# Changing a nanobody's interface with a Streptomyces DUF3263 protein

The target, a DUF3263 domain-containing protein from Streptomyces: MTLPDPEAGSPPPPAGEPAAVPCEPSVLQTIGIRYVLAVAARNLAPSARDRVIREDLGISPTAYFQLLNALLDSVDSLKVDPVTVYRLRRIRDSRREAREGDTP

The starting nanobody: QVQLQESGGGLVQAGGSLRLSCTTSGLTSNTFALSWFRQAPGEEREFVGAILWRSGRTDYADSVKGRFTISRDNAKNTFYLQMNSLKTEDTAVYYCAAQAIDYRTLTLVVGYWGQGTQVTVSS

Predicted starting complex, target first:
């Protein structure tokens, strides 16, 4: 019986400190991130890509690309699939640099 | 309220077969997949396979491809894991989970877990 910790006045219960800050993506988050990245990684033609987005993820292509862009900036996506993330980041960053170079 | 309940676990000899069931209720409209995971003692929970909600397409971990099959019965709100050619390394607690995308709050993939069912494969 260890309900009270005799060494502490009012010990917090917190077995495992888990609620504070997750440093690693959960196993569900890991698999979900992989599904989102996989669509972009396949380099499908736009109409096929949009169909896969709707059929496999159940979201619109507009929502998908918003989600994808946010994931590409996250640490969690790098932990899940760094090769794909770096490749997609390079493509995105190259297009951003071209646009910024065109608008002085 | 989202709820998932696994059943069908038990003891089976290596080379044998076992079918797990996951009965679901209250799934959200943004649910995109039902998944199976497993966890052996002292190990992290690992992905086994999934069935995608709209397309019905299935996906499997390499360690189980060709041996495990996921199917669904929408009339019963139930998804299945058929496990064939079982090996001792398949011994684990098996969990089903529902996965959803919440694109309004950014990249959060949220999920709901069942309570788990024990599968023990003896040699």
């Amino acid at each position: 019986m260890t309900l009270p910790d005799p060494e502490a006045g009012s010990p917090p219960p917190p077995a495992g400190e888990p609620a504070a800050v997750p440093c690693e993506p959960s196993v569900l988050q890991t698999i979900g991130i992989r599904y989102v990245l996989a669509v972009a990684a396949r380099n499908l033609a736009p109409s096929a890509r949009d169909r896969v987005i709707r059929e496999d993820l159940g979201i619109s292509p507009t929502a998908y690309f918003q989600l994808l862009n946010a994931l590409l900036d996250s640490v969690d996506s790098l932990k899940v699939d760094p090769v794909t993330v770096y490749r997609l980041r390079r493509i995105r960053d190259s297009r951003r640099e071209a646009r910024e170079g065109d608008t002085p | 309220q989202v709820q998932l309940q696994e059943s069908g676990g038990g003891l089976v000899q290596a080379g044998g077969s076992l079918r797990l069931s996951c009965t679901t209720s209250g799934l959200t409209s943004n649910t995109f997949a039902l998944s199976w995971f497993r966890q052996a003692p002292g190990e992290e929970r690992e992905f086994v396979g999934a069935i995608l909600w709209r397309s019905g397409r299935t996906d499997y971990a390499d360690s189980v491809k060709g041996r495990f099959t996921i199917s669904r019965d929408n009339a019963k709100n139930t998804f299945y894991l058929q496990m064939n050619s079982l090996k001792t390394e398949d011994t684990a607690v098996y969990y089903c989970a529902a996965q959803a995308i919440d694109y309004r709050t950014l990249t959060l993939v949220v999920g709901y877990w069942g309570q788990g069912t024990q599968v023990t494969v003896s040699s």

The site is mostly helical. Target V27, L28, I31 and Y35 form a hydrophobic stretch, E55 and D56 supply negative charge, and L57, I59, A63 and L67 add more nonpolar surface. Every structure and verdict here comes from computation, not measurement. Changes are always in the binder and carry forward only when a candidate becomes the running best.

## A50L+T107F+G111M

A50 in CDR2 grazes target Y35, while T107 and G111 in CDR3 graze target L67 and L28. Enlarging them is predicted to impair binding severely. The binder shifts, F107 meets target S26 and Q29, and hydrogen bonds to target E55 and Y35 disappear. The added bulk probably unseats it.

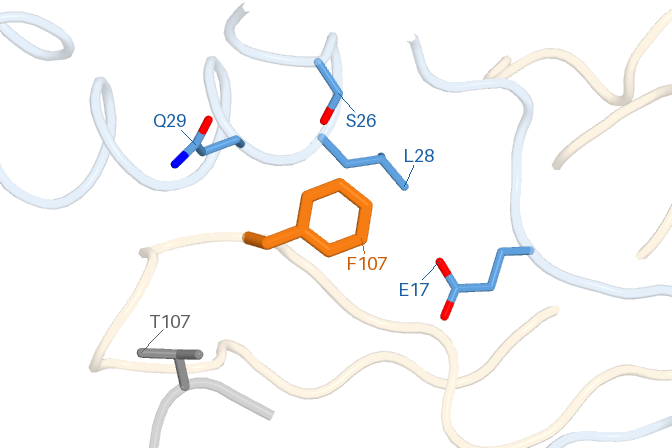
T107F near target S26, L28 and Q29, overlaid on the new pose, with the old side chain gray, the new orange and the target blue. Dashes in these pictures mark polar contacts in a single prediction; the text follows the consensus of the predictions, so the two can differ.

## A97F+A98V+Y112F

These CDR3 positions all meet target L28, with A97 making the firmest contact. The candidate is far less likely to bind, by the model. No reliable placement emerges, perhaps because phenylalanine at 97 takes space that target L28 needs.

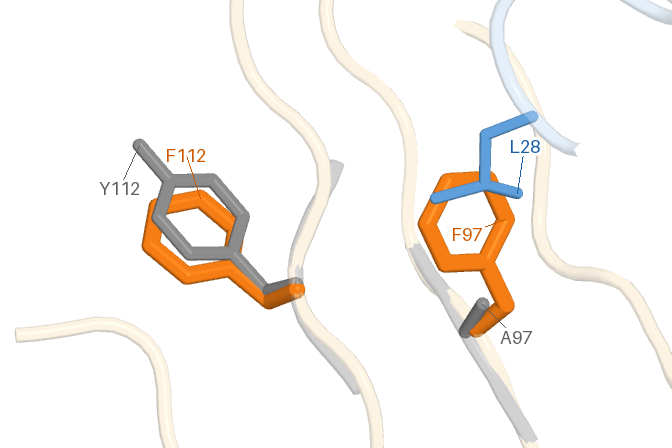
A97F and Y112F beside target L28, superimposed on the earlier pose.

## F32Y+R54K+G111K

F32 in CDR1 rests against target Y35 and L57, R54 in CDR2 against target E55, and G111 near target L28. Predicted affinity falls sharply. The modelled complex is too uncertain to show which change is responsible.

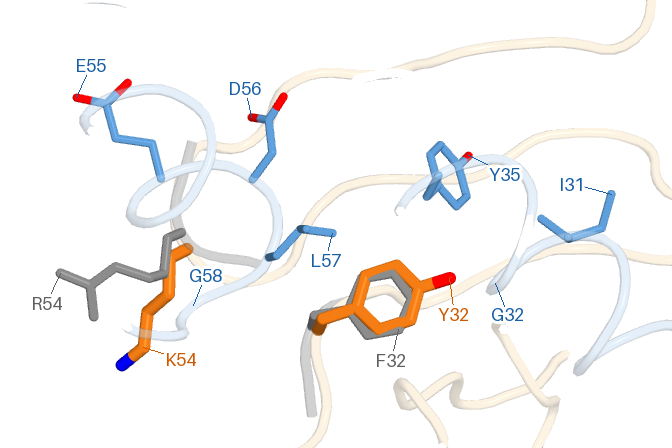
F32Y and R54K on the earlier pose, with target Y35, E55 and L57.

## F32S+Y112D

This replaces the ring against target Y35 and L57 and another that skims target L28. The pair is computed to be strongly unfavorable. There is no dependable pose, plausibly because small polar residues cover that hydrophobic surface poorly.

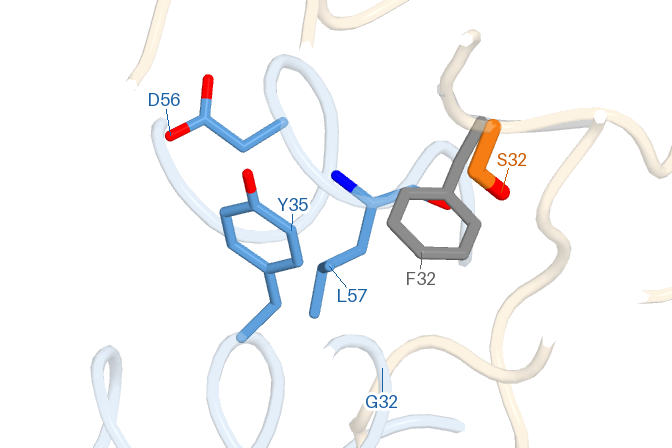
F32S on the earlier pose, with target Y35 and L57.

## I101P+T107V+V109P+G111S

In CDR3, I101 contacts target L57 and L67, and V109 covers target G32. T107 and G111 touch only lightly. Binding is predicted to suffer badly, and the binder finds no convincing position. The prolines may distort the loop.

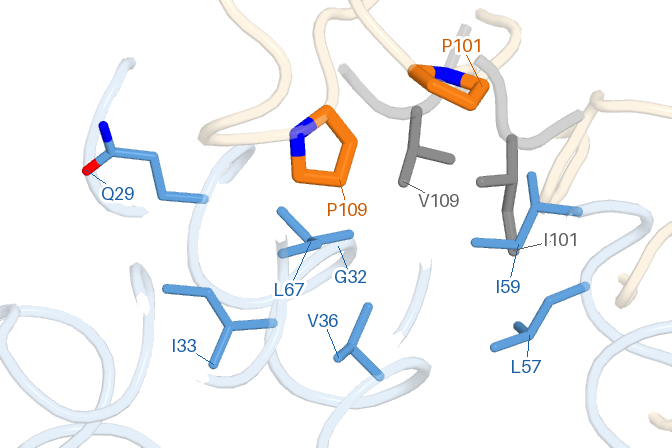
V109P and I101P with target G32, L57 and L67.

## L34V+Q99L

L34 in CDR1 makes no lasting contact, while Q99 in CDR3 lies against target L28 and hydrogen-bonds to its backbone. Predicted affinity rises, making this the running best. L99 keeps the packing without the hydrogen bond, and a shift takes binder S55 largely off target E55. Leucine may suit this greasy patch better, though L34V could contribute.

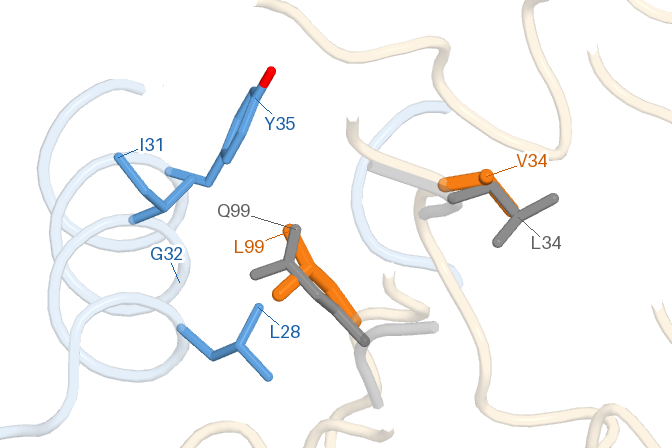
Q99L and L34V with target L28, I31 and Y35.

## F32L+S55W+L106E+L108Y

F32 meets target Y35 and L57, and S55 skims target E55 and D56. In CDR3, L106 contacts target A63 and Q66, and L108 target I33. The model makes binding much less likely and gives no trustworthy pose. Burying a glutamate is one possible cost.

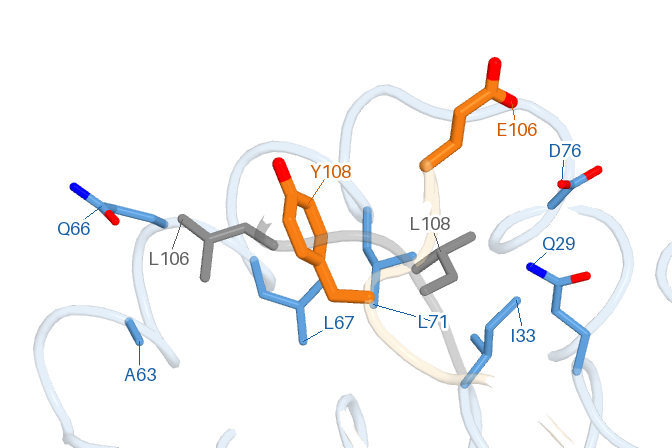
L108Y and L106E on the earlier pose, with target I33, A63 and Q66.

## Y103N+L106I+T107N+G111R

Of these CDR3 residues, only L106 currently has firm contacts, with target A63 and Q66. The set is computed to be very unfavorable. I106 moves to target L67, and binder A97 and L99 lose their hold on target L28, which likely explains some of the drop.

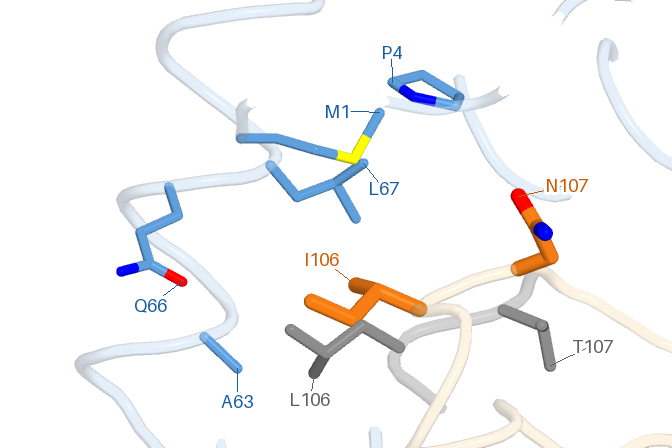
L106I and T107N with target A63, Q66 and L67.

## S55R+I101R

S55 borders target E55 and D56, while I101 sits among target L57, I59 and L67. Predicted affinity falls steeply, with no credible pose. Arginine might suit the acidic edge, but probably fits poorly among the hydrophobic neighbours of position 101.

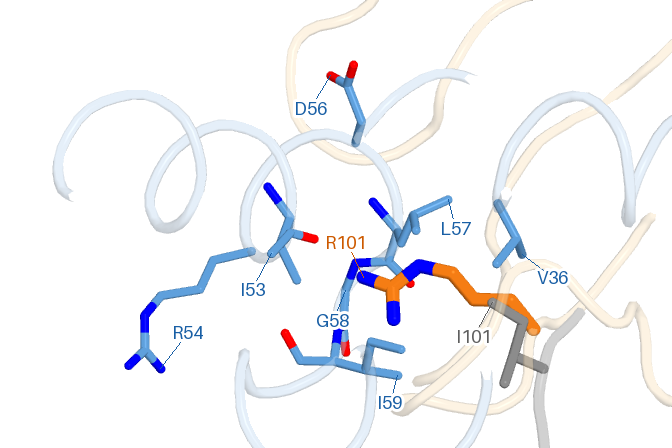
I101R on the earlier pose, with target V36, L57 and I59.

## A33L+V110P

Neither A33 in CDR1 nor V110 in CDR3 consistently reaches the target. Predicted binding is essentially unchanged, so the pair is not kept. L33 reaches target Y35 and binder L108 gains a backbone hydrogen bond to target Q29, but packing lost at target I31, E55 and L57 may cancel the gains.

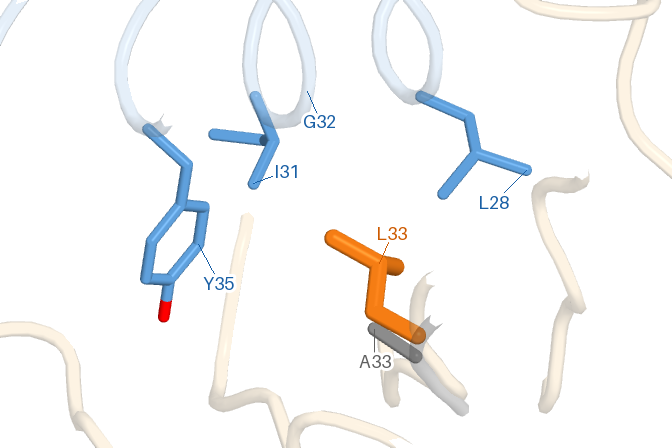
A33L with target I31 and Y35, overlaid on the new pose.

## V109T+V110P

V109 brushes target L28, Q29 and G32, and V110 has no regular partner. The result is computed to be neutral, and the running best stands. In the shifted pose T109 has no stable contact and P110 only skims target L28, so little seems at stake.

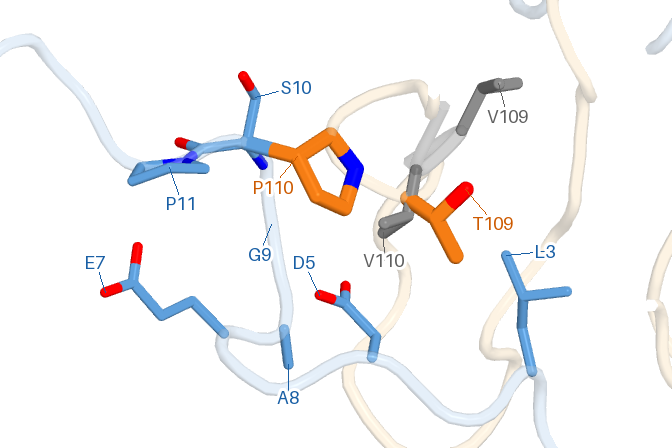
V110P and V109T overlaid on the new pose, with target L3, D5 and E7 through P11.

## I101M+G111L

I101 contacts target L57, I59 and L67, and G111 lies near target L28. Predicted affinity holds level, and neither change is kept. The binder docks differently, with M101 on target G32 and L111 free. The contacts do not explain the tie.

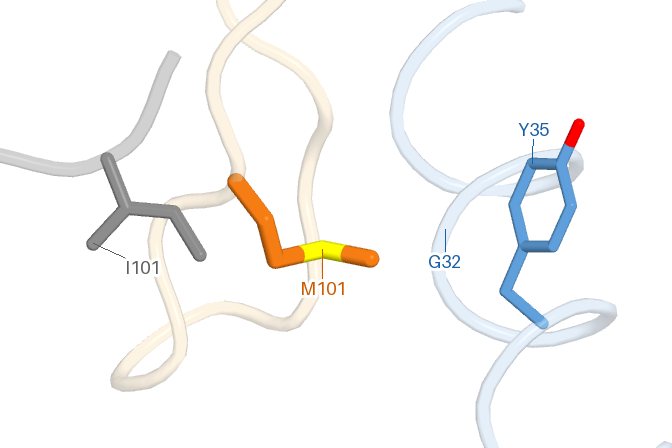
I101M with target G32 and Y35, overlaid on the new pose.

## F32K+L52N+I101L+L108V

F32 and CDR2's L52 share target Y35, I101 meets target L57, I59 and L67, and L108 meets target I33. These changes are predicted to impair binding heavily. The placement is unresolved, but losing nonpolar cover around target Y35 is a plausible cause.

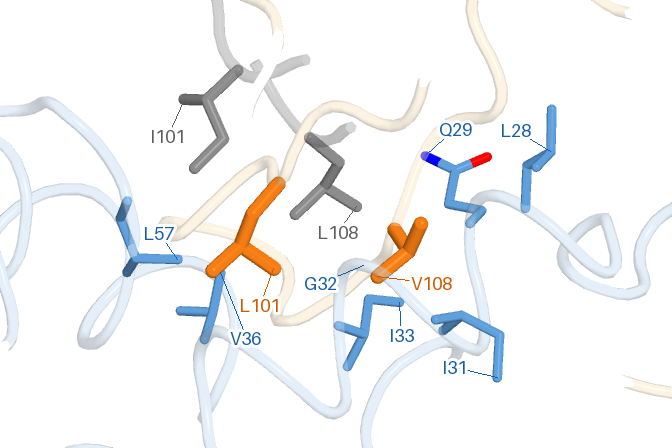
L108V and I101L on the earlier pose, with target I33, V36 and L57.

## A33L+L106M+V110P

A33 and V110 lack stable contacts, and L106 leans on target A63 and Q66. The combination is computed to be favorable and becomes the running best. M106 spans target A63, Q66 and L67, L33 meets target Y35, and binder S55 hydrogen-bonds to the backbone of target D56. Since A33L+V110P alone is neutral, L106M makes the difference in this background, probably because its longer, flexible chain follows the helix surface.

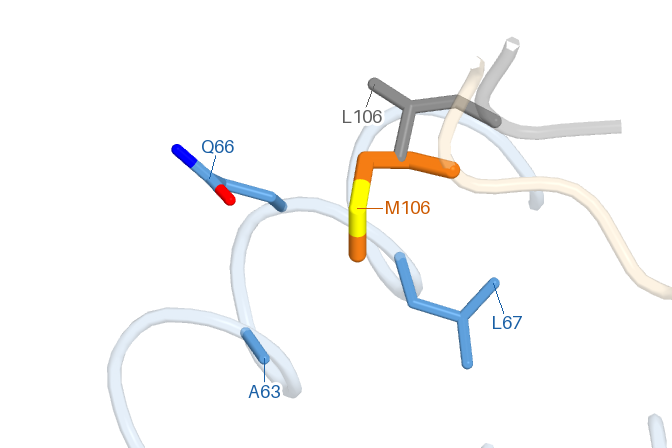
L106M with target A63, Q66 and L67, overlaid on the new pose.

## A50W+L52N

Both CDR2 residues now contact target Y35, and L52 also meets target L57. This candidate is less likely to bind, by the model. W50 covers target I31 and Y35, and N52 hydrogen-bonds to target Y35 and the D56 backbone. However, binder S55 loses its own bond to that backbone, and binder F32 leaves target V36. The new polar contacts may not repay the cost of shedding water.

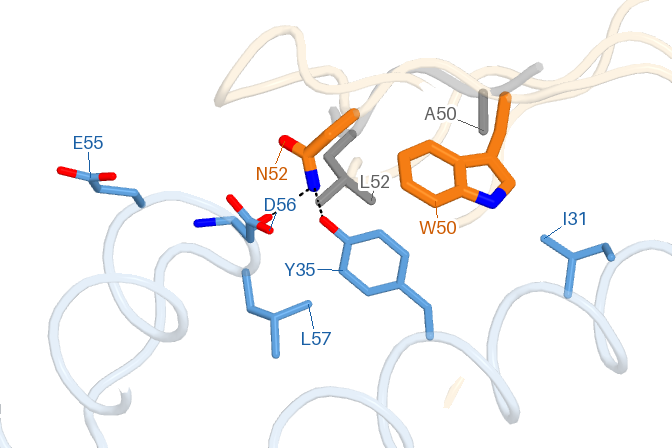
L52N and A50W with target I31, Y35 and D56.

## F32Y+R57L+Y103W

F32 nestles among target G32, Y35, V36 and L57, R57 in CDR2 forms a salt bridge with target D56, and Y103 contacts target A63. Predicted affinity falls a long way. In a different pose, Y32 disengages, W103 occupies target V36, L57 and I59, and binder L57 meets target Y35 and R42. Losing both the aromatic anchor and the salt bridge probably outweighs these contacts.

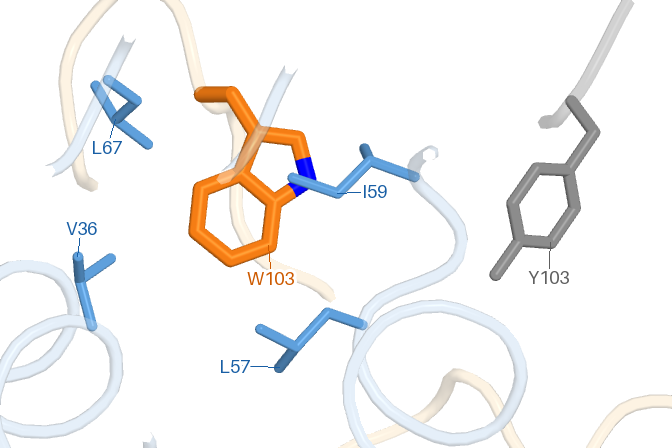
Y103W with target V36, L57 and I59, overlaid on the new pose.

## R54A+T105R+T107R+V109D

R54 lies against target G58. In CDR3, T105 is free, while T107 and V109 graze target L67 and Q29. The set is predicted to improve binding and becomes the running best. Backbone hydrogen bonds link D109 to target Q29 and binder P110 to target S26, and binder S55 gains a bond to target D56. A54 and the arginines touch little or nothing, so the added bonds are the likelier reason, though no single change can be credited.

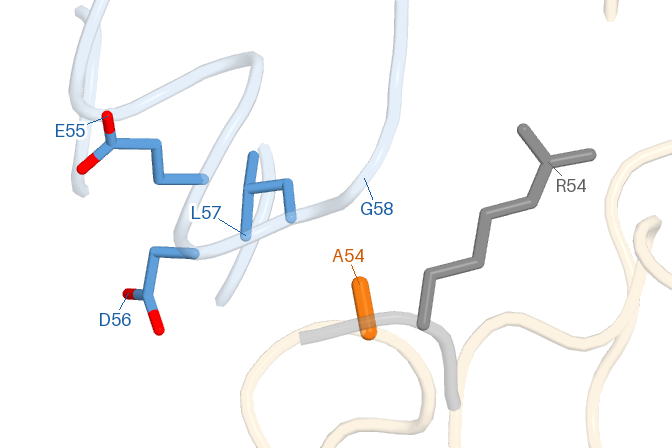
R54A with target E55 through G58.

## F32Y+R57Q+L108F

F32 contacts target G32, Y35, V36, L57 and I59, and R57 pairs with target D56. L108 covers target G32 and I33 and makes a backbone hydrogen bond to target Q29. The changes are computed to be unfavorable. F108 reaches target V36 but loses that bond, Y32 gives up target V36 and I59, and Q57 cannot form the salt bridge. Any of these losses could matter.

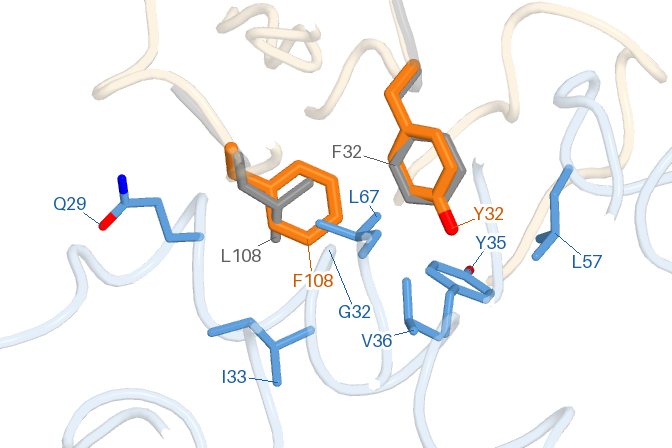
L108F and F32Y with target I33, Y35 and V36.

## The best design and what this target wants

The best design carries A33L+L34V+R54A+Q99L+T105R+L106M+T107R+V109D+V110P. It is predicted to bind far better than the start, with a confidently modelled interface.

Its sequence: QVQLQESGGGLVQAGGSLRLSCTTSGLTSNTFLVSWFRQAPGEEREFVGAILWASGRTDYADSVKGRFTISRDNAKNTFYLQMNSLKTEDTAVYYCAALAIDYRRMRLDPGYWGQGTQVTVSS

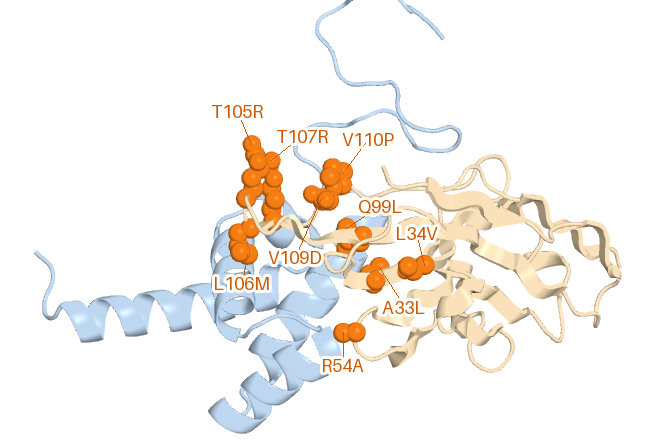
The final complex, target pale blue and binder pale orange, with changed side chains as orange spheres.

The predictions favor a broad hydrophobic face. Binder F37, A97, L99 and W113 gather around target L28, binder F32, L33 and L52 surround target Y35, and binder L108 covers target G32 and I33. Methionine is preferred at binder 106, against target A63, Q66 and L67, and a nonpolar side chain seems to suit 101.

They also favor polar anchors: binder S55 and R57 on target D56, binder D59 on target Y35, and backbone hydrogen bonds from binder 108 to 110 toward target Q29 and S26.

Every candidate that replaces binder F32, L52 or R57 is predicted to bind worse, although each carries other changes too. With the same caveat, the predictions argue against bulk at binder 50 or 97, charge at 101 or 106, and proline at 101 or 109.